Substitutions in a minibinder against a Kutzneria helix-turn-helix domain protein

A phenylalanine near the N-terminus of the target, a helix-turn-helix domain protein from Kutzneria, offers its ring to a binder amid helical leucines and valines, with arginines nearby. All structures and binding effects described here come from computation rather than measurement.

Target: MHESRDTESATFGALADPSRRAVLRLLSEHPELTASQIAAGFHHIGRTAVSTHLRILREAGLVQERRQGRFRLYSLRTRPVEEAVTVLSRLVTTHRHQPHHRVEQPIRLTGG

Starting binder, 73 residues: SPVPNYTLYLYKKDANGNLVPVGELKVENAKGASESQLEGVDTFLRNVPDEGTPEEALADLKKDLEAILKARQ

A model of the two together, with the target as the first chain:
Amino acid sequence: MHESRDTESATFGALADPSRRAVLRLLSEHPELTASQIAAGFHHIGRTAVSTHLRILREAGLVQERRQGRFRLYSLRTRPVEEAVTVLSRLVTTHRHQPHHRVEQPIRLTGG
Amino acid sequence: SPVPNYTLYLYKKDANGNLVPVGELKVENAKGASESQLEGVDTFLRNVPDEGTPEEALADLKKDLEAILKARQ
């Protein structure tokens, strides 16, 4: 209920960064990888940035971490990804104006 | 009971700081979407680079996520 709500919002926030999506794509191709192995998969993303991305992804529930001796292994959690696709598949777009620019977007719910 | 509909209203600030509507995203048949999931979509849109439209950003995200799931098999 309470903490679940915060995790779901963090999931989409974590997905906003294209580098974090690339990390998830790499993890989808392997059972588990270390942070060093993930960093080796990218020419332009340093190890410190990879560690930061992994922390954000783990806190958002998109990756899980397992210790094996002194190493930390990261793997993709597919359920939050499947849930995000379901939400995105339900969106319907109506264009009343020219929406070619990004804008601040308040959430507004109409029910019933 | 009817299934609730959710609407994300998209706004742009003008030079005076006033919000000008530029579009909307509707979620019909919201039985599978929670308020927190919709707040998550708003968070995503606020955090993507300010290039292209919200619709393009959401389509790109969905395409990336579908590819991730397909690779996982």

The binder lays its first helix across target F12 and its second along target L15, V81, V85 and L88, while its strands meet the target's C-terminal tail. Each candidate carries several substitutions and is compared with the incumbent, the best design so far. Substituted residues are always the binder's, and the partners they touch are the target's.

The first candidate combines Y9W, G23N, E55H and R72T. Y9 rests on target R108, G23 grazes T94, E55 meets T93, and R72 lies against S28, L76 and T78 while hydrogen bonding to the H30 backbone. Predicted affinity holds level. The binder shifts, T72 keeps only S28 and T78, and H55 bonds to the V92 backbone, so gains may offset losses.

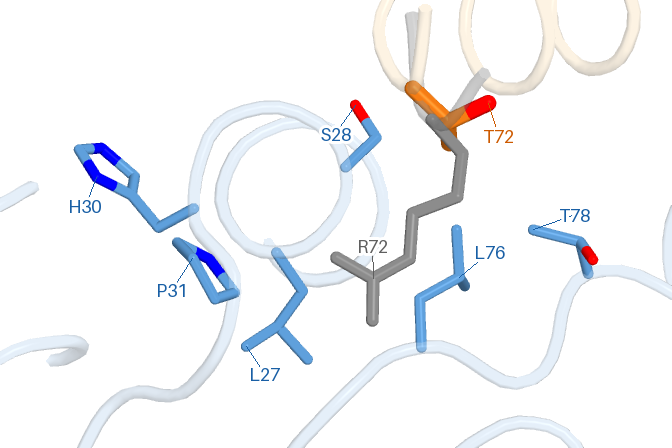
R72T near target S28, H30, L76 and T78, with the old side chain gray, the new one orange and target residues blue. Each close-up shows one of several predicted models, with close polar atoms joined by dashes; a bond that most other predictions lack is treated as absent in the text.

Next come F44D, V48W and I68L. F44 covers target F12, L15 and A16, V48 touches A16 and R102, and I68 sits among L24, R25, S28 and L76. Predicted affinity falls sharply. D44 and W48 find no stable partner, and L68 retains only L24 and R25. Aspartate probably suits this oily patch poorly, since burying a charge means stripping away its water.

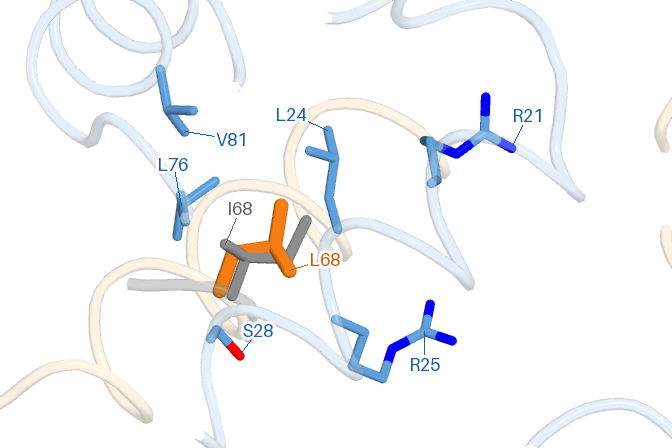
I68L beside target L24, R25, S28 and L76.

L10F, L38R, L45I and P49A follow. L10 and L38 brush the target's tail, L45 has no lasting contact, and the P49 backbone bonds to target R102. The candidate ranks level with the incumbent. F10 gains V103 and A49 loses the bond, suggesting that these tail contacts are interchangeable or weak.

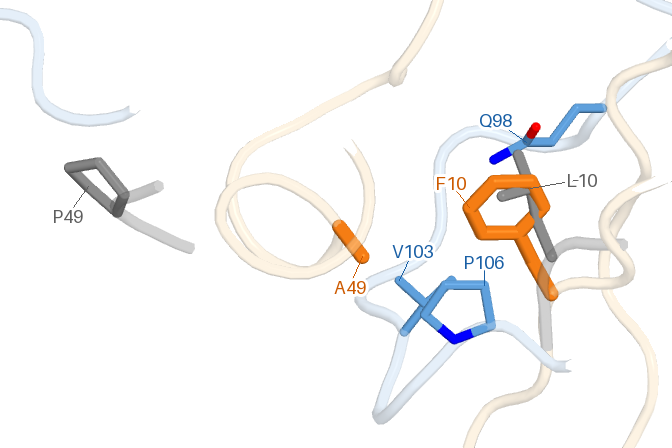
L10F and P49A near target Q98, V103 and P106, with the old binder laid onto the new pose.

Another candidate carries L10A, V27L, E51K and L61V. L10 and E51 skim the tail, V27 touches target R90 and L91, and L61 nestles against F12, L15 and L88. It ranks lower. L27 keeps only L91, and V61 meets R21 and L88 but misses F12 and L15. Valine may be too short here, and it favors helices less than leucine does.

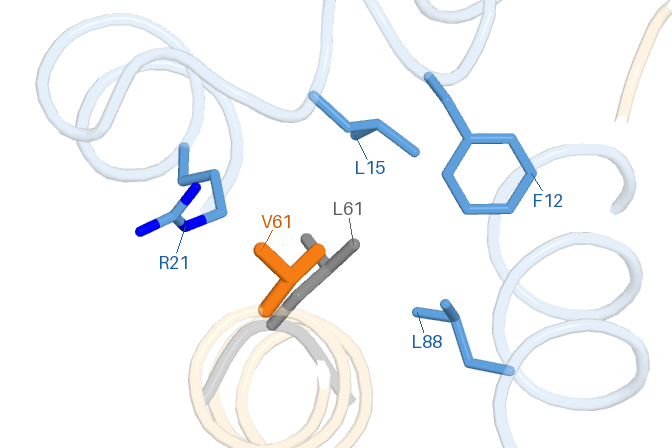
L61V among target F12, L15, R21 and L88.

With Y6R, L25R and L58Y, the outgoing Y6 touches target L109, L25 touches T93, and L58 lightly meets L88 and L91. The set is predicted to destabilize the complex. R6 loses its partner, R25 of the binder keeps T93, and Y58 leans on L88 while binder K62 leaves it. The larger ring may crowd its neighbors.

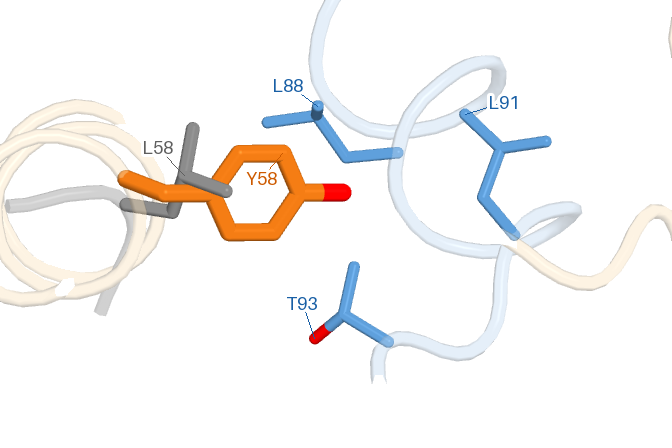
L58Y near target L88, L91 and T93.

K13H, Q37N and D42E alter a salt bridge to target E104 and contacts with V87 and I107, respectively. Predicted affinity is essentially unchanged. H13 gives up the bridge, N37 adds a hydrogen bond to E8, and E42 stays on I107. Exposed salt bridges often contribute little because water competes for both charges.

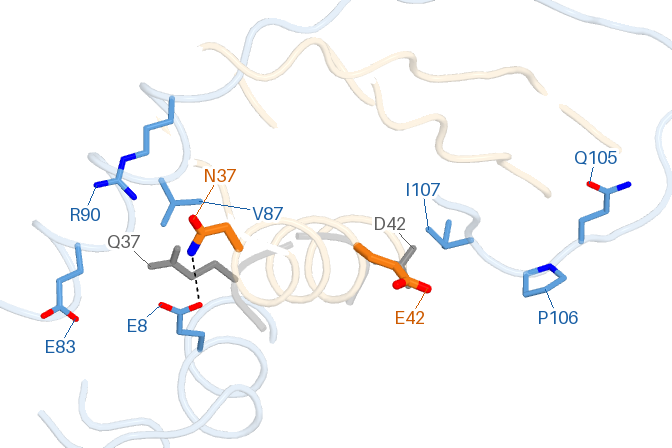
Q37N and D42E near target E8, V87 and I107.

K12R and F44K replace a lysine lying on target H101 and V103 and the ring covering F12, L15 and A16. Predicted affinity falls. The binder moves, R12 meets L109, and K44 has no stable partner. Either charge at position 44 has now accompanied a loss, which points to a need for nonpolar surface.

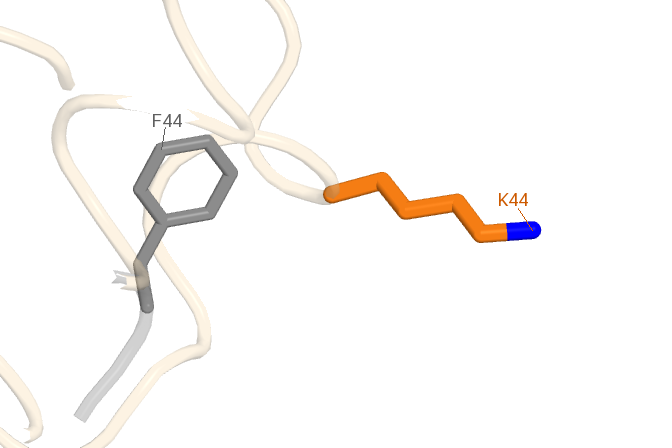
F44K with the old binder laid onto the new pose and no target residue close enough to draw.

A33V and D64E change an alanine without a lasting contact and an aspartate paired with target R21. Predicted affinity rises, and this candidate becomes the incumbent. In a shifted pose, V33 lies against R90 and L91, while E64 bridges to both R21 and R25. Added nonpolar burial and broader charge pairing are both plausible causes.

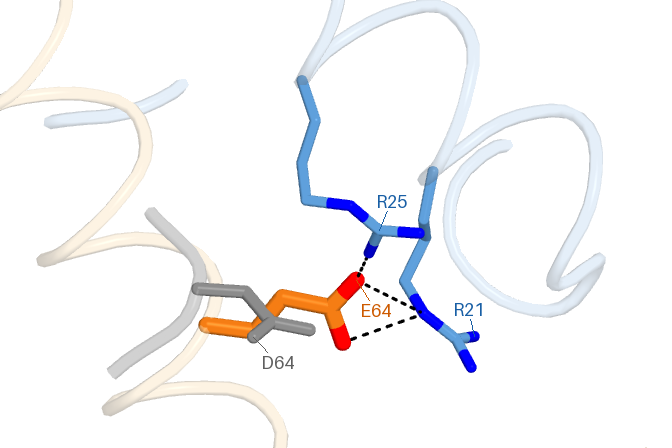
D64E facing target R21 and R25.

N29H, V33A and L61P are tried on this new background, where N29 grazes target T94, V33 holds R90 and L91, and L61 touches F12 and L88. The candidate ranks far lower. A33 only brushes R90, and P61 trades its nonpolar partners for R21. Proline lacks the amide hydrogen needed within a helix, so distortion probably compounds the lost packing.

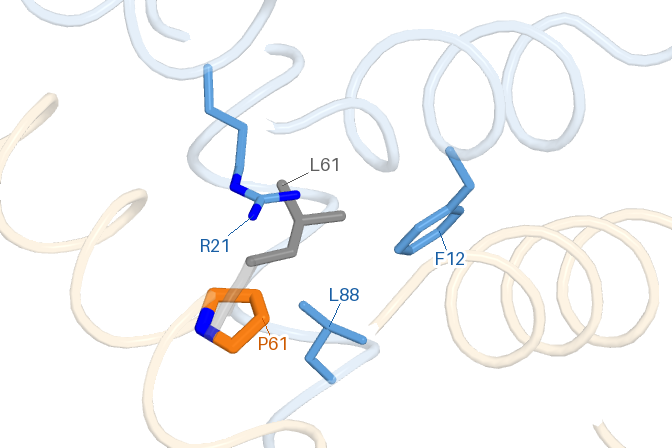
L61P near target F12, R21 and L88.

In K31P, S36A, E55N and L58Y, K31 skims target R90, S36 touches R5 and bonds to E8, E55 skims V92 and H95, and L58 rests on L88 and L91. Predicted affinity falls steeply. P31 gains a backbone bond to R90, but A36 loses E8 and Y58 slides from L88 toward V92. Tyrosine again looks awkward, though it is not tested alone.

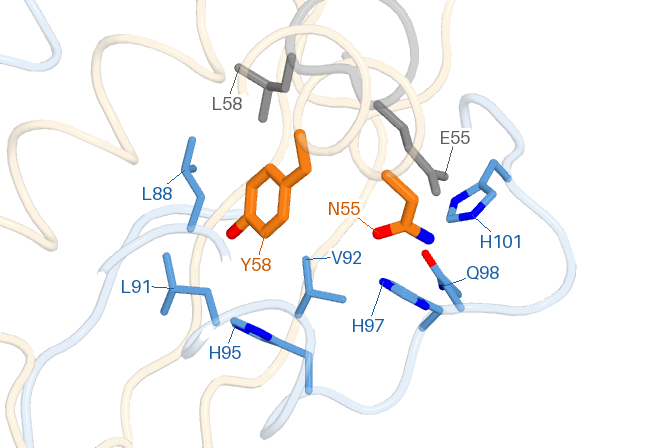
L58Y and E55N near target L88, L91, V92 and H97.

L25M and G40A replace a leucine now on target H95 and a glycine just reaching S9, F12 and G13. The ranking does not move appreciably. M25 keeps H95, and the new methyl of A40 settles on S9 and F12. Binder S34 loses a bond to target E8, perhaps cancelling that gain.

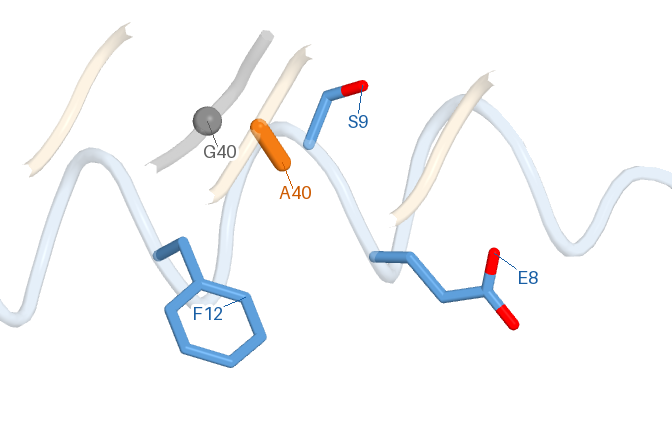
G40A beside target E8, S9 and F12.

V41F, E66A, R72W and Q73D come next. V41 touches target F12 and L91, E66 touches V85, R72 meets S28, T78 and the H30 backbone, and Q73 is free. They are predicted to destabilize the complex greatly. F41 additionally reaches V87 and L88, while W72 gains L76 but loses the H30 bond. The pose shifts, suggesting that the bulky rings displace the helices.

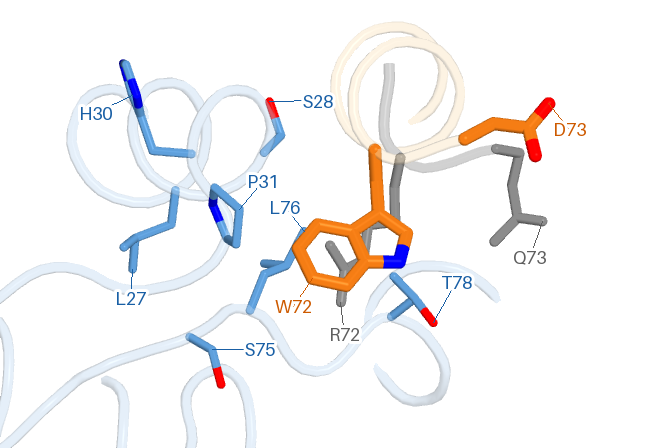
R72W and Q73D near target S28, H30, L76 and T78.

L25M and G40A return with P49Q. As before, L25 touches target H95 and G40 skims S9, F12 and G13, while P49 now has no stable partner. The trio is predicted to stabilize the complex and becomes the incumbent. M25 moves to L91, and A40 meets E8 and F12. P49Q is the only difference from the earlier pair, yet Q49 makes no lasting contact, so any benefit is presumably indirect.

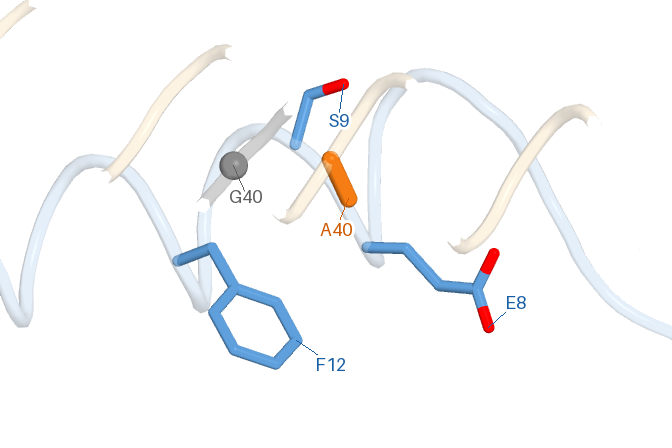
G40A with target E8, S9 and F12.

E51D and E64D shorten a free glutamate and one now paired with target R21 alone. Predicted affinity stays about the same. D64 keeps the salt bridge, so either acid seems adequate. In hindsight, this suggests that V33 mattered more than E64 in their joint gain.

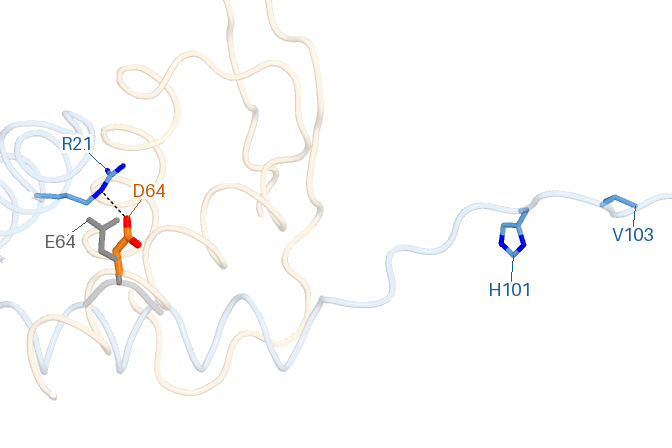
E64D near target R21, H101 and V103.

E64D is then combined with L10S, V48S and D50S. E64 pairs with target R21, V48 grazes A16, and L10 and D50 have no lasting partners. This candidate ranks higher and takes over as incumbent. D64 bridges to R21 and R25, and S48 sits against A16. Since E64D brought no gain previously, the serines may help the binder settle, though the contacts do not show how.

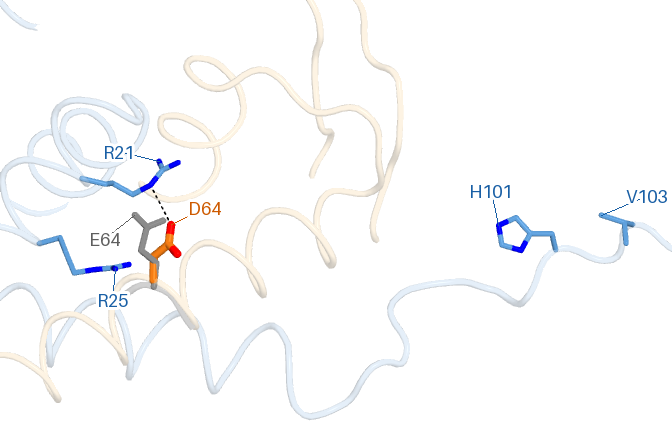
E64D with target R21, R25, H101 and V103.

F44L, L61F, L65Q and E66Y act on the center of the interface. F44 covers target F12, L15 and A16, L61 touches F12 and L88, L65 meets L15, V81 and V85, and E66 rests on V85. Predicted affinity falls a long way. L44 loses L15, F61 leaves F12 for L15 and R21, and Q65 loses both valines. Altered shapes and a polar amide likely spoil the nonpolar fit.

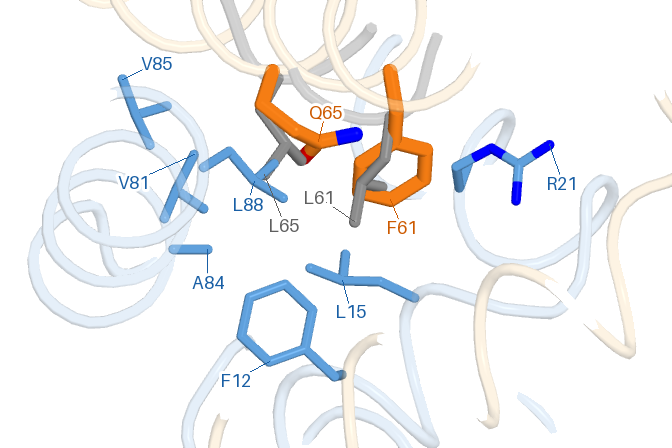
L65Q and L61F among target F12, L15, V81, V85 and L88.

N5S, K62L and K63A replace two residues without partners and K62, which lies along target V85, L88 and S89 and bonds to S89. The candidate ranks alongside the incumbent. L62 touches V85, L88 and V92, so added nonpolar contact may compensate for the missing hydrogen bond.

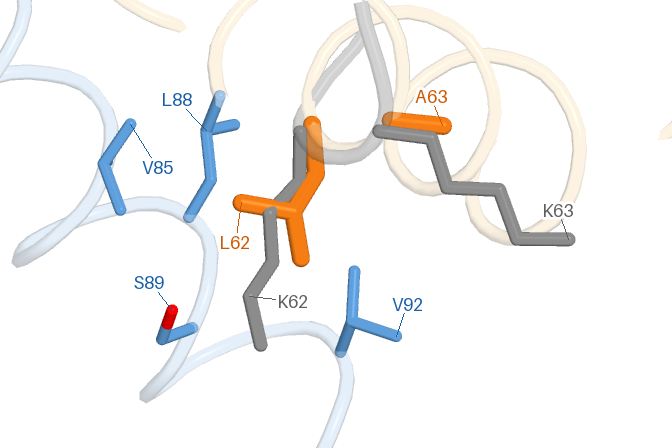
K62L and K63A near target V85, L88, S89 and V92.

L65F and L69V exchange leucines that touch target L15, V81 and V85, and T78, V81 and E82, respectively. The pair is predicted to destabilize the complex. F65 additionally reaches A84 and L88, V69 loses T78, and the binder shifts. Touching more residues need not mean fitting better: the ring may be too large, or the valine too small.

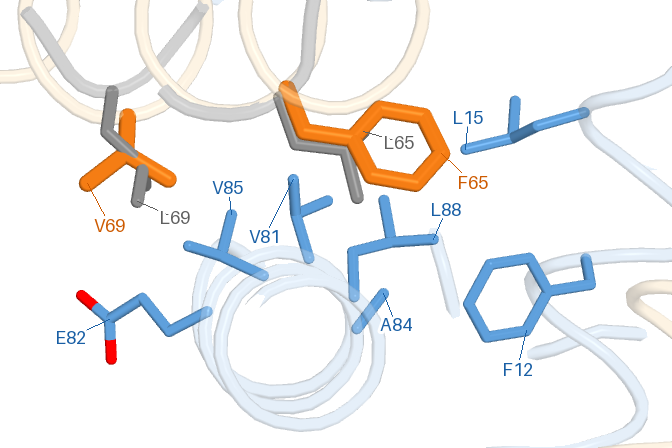
L65F and L69V near target L15, V81, E82, A84 and L88.

P2S, N5S and K62L change two free loop residues and, again, the lysine on target V85, L88 and S89. Predicted affinity holds steady. L62 keeps V85 and L88, reinforcing the inference that the lysine's carbon chain supplies much of what is needed.

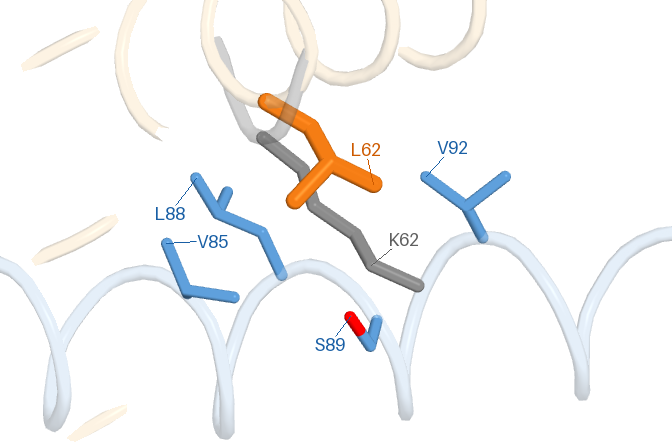
K62L beside target V85, L88, S89 and V92.

The overall best is the incumbent that introduced the three serines. It ranks far higher than the start, with a confidently predicted interface, and carries L10S, L25M, A33V, G40A, V48S, P49Q and D50S, with D64 restored.

Final binder: SPVPNYTLYSYKKDANGNLVPVGEMKVENAKGVSESQLEAVDTFLRNSQSEGTPEEALADLKKDLEAILKARQ

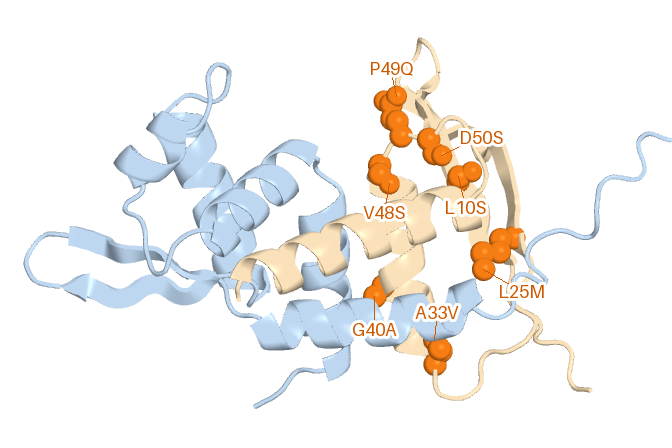
The final complex, with the target pale blue, the binder pale orange and side chains that differ from the start as orange spheres.

The predictions favor a closely fitted nonpolar center. Binder F44, V41, L61 and L65 cover target F12, L15, V81, V85, L88 and L91, flanked by L58, I68 and L69. Small A40 fits beside target F12, and V33 and M25 add packing on L91. At the rim, an acid at binder position 64 complements target R21 and R25, and position 62 accepts lysine or leucine. Contacts with the target's tail beyond V92 are absent from the final interface and appear dispensable.

The predictions disfavor charge at binder position 44, proline or valine at 61, glutamine at 65, and larger aromatic rings at 41, 58, 61 and 65. Each of these was tried alongside other substitutions, so individual blame remains an inference.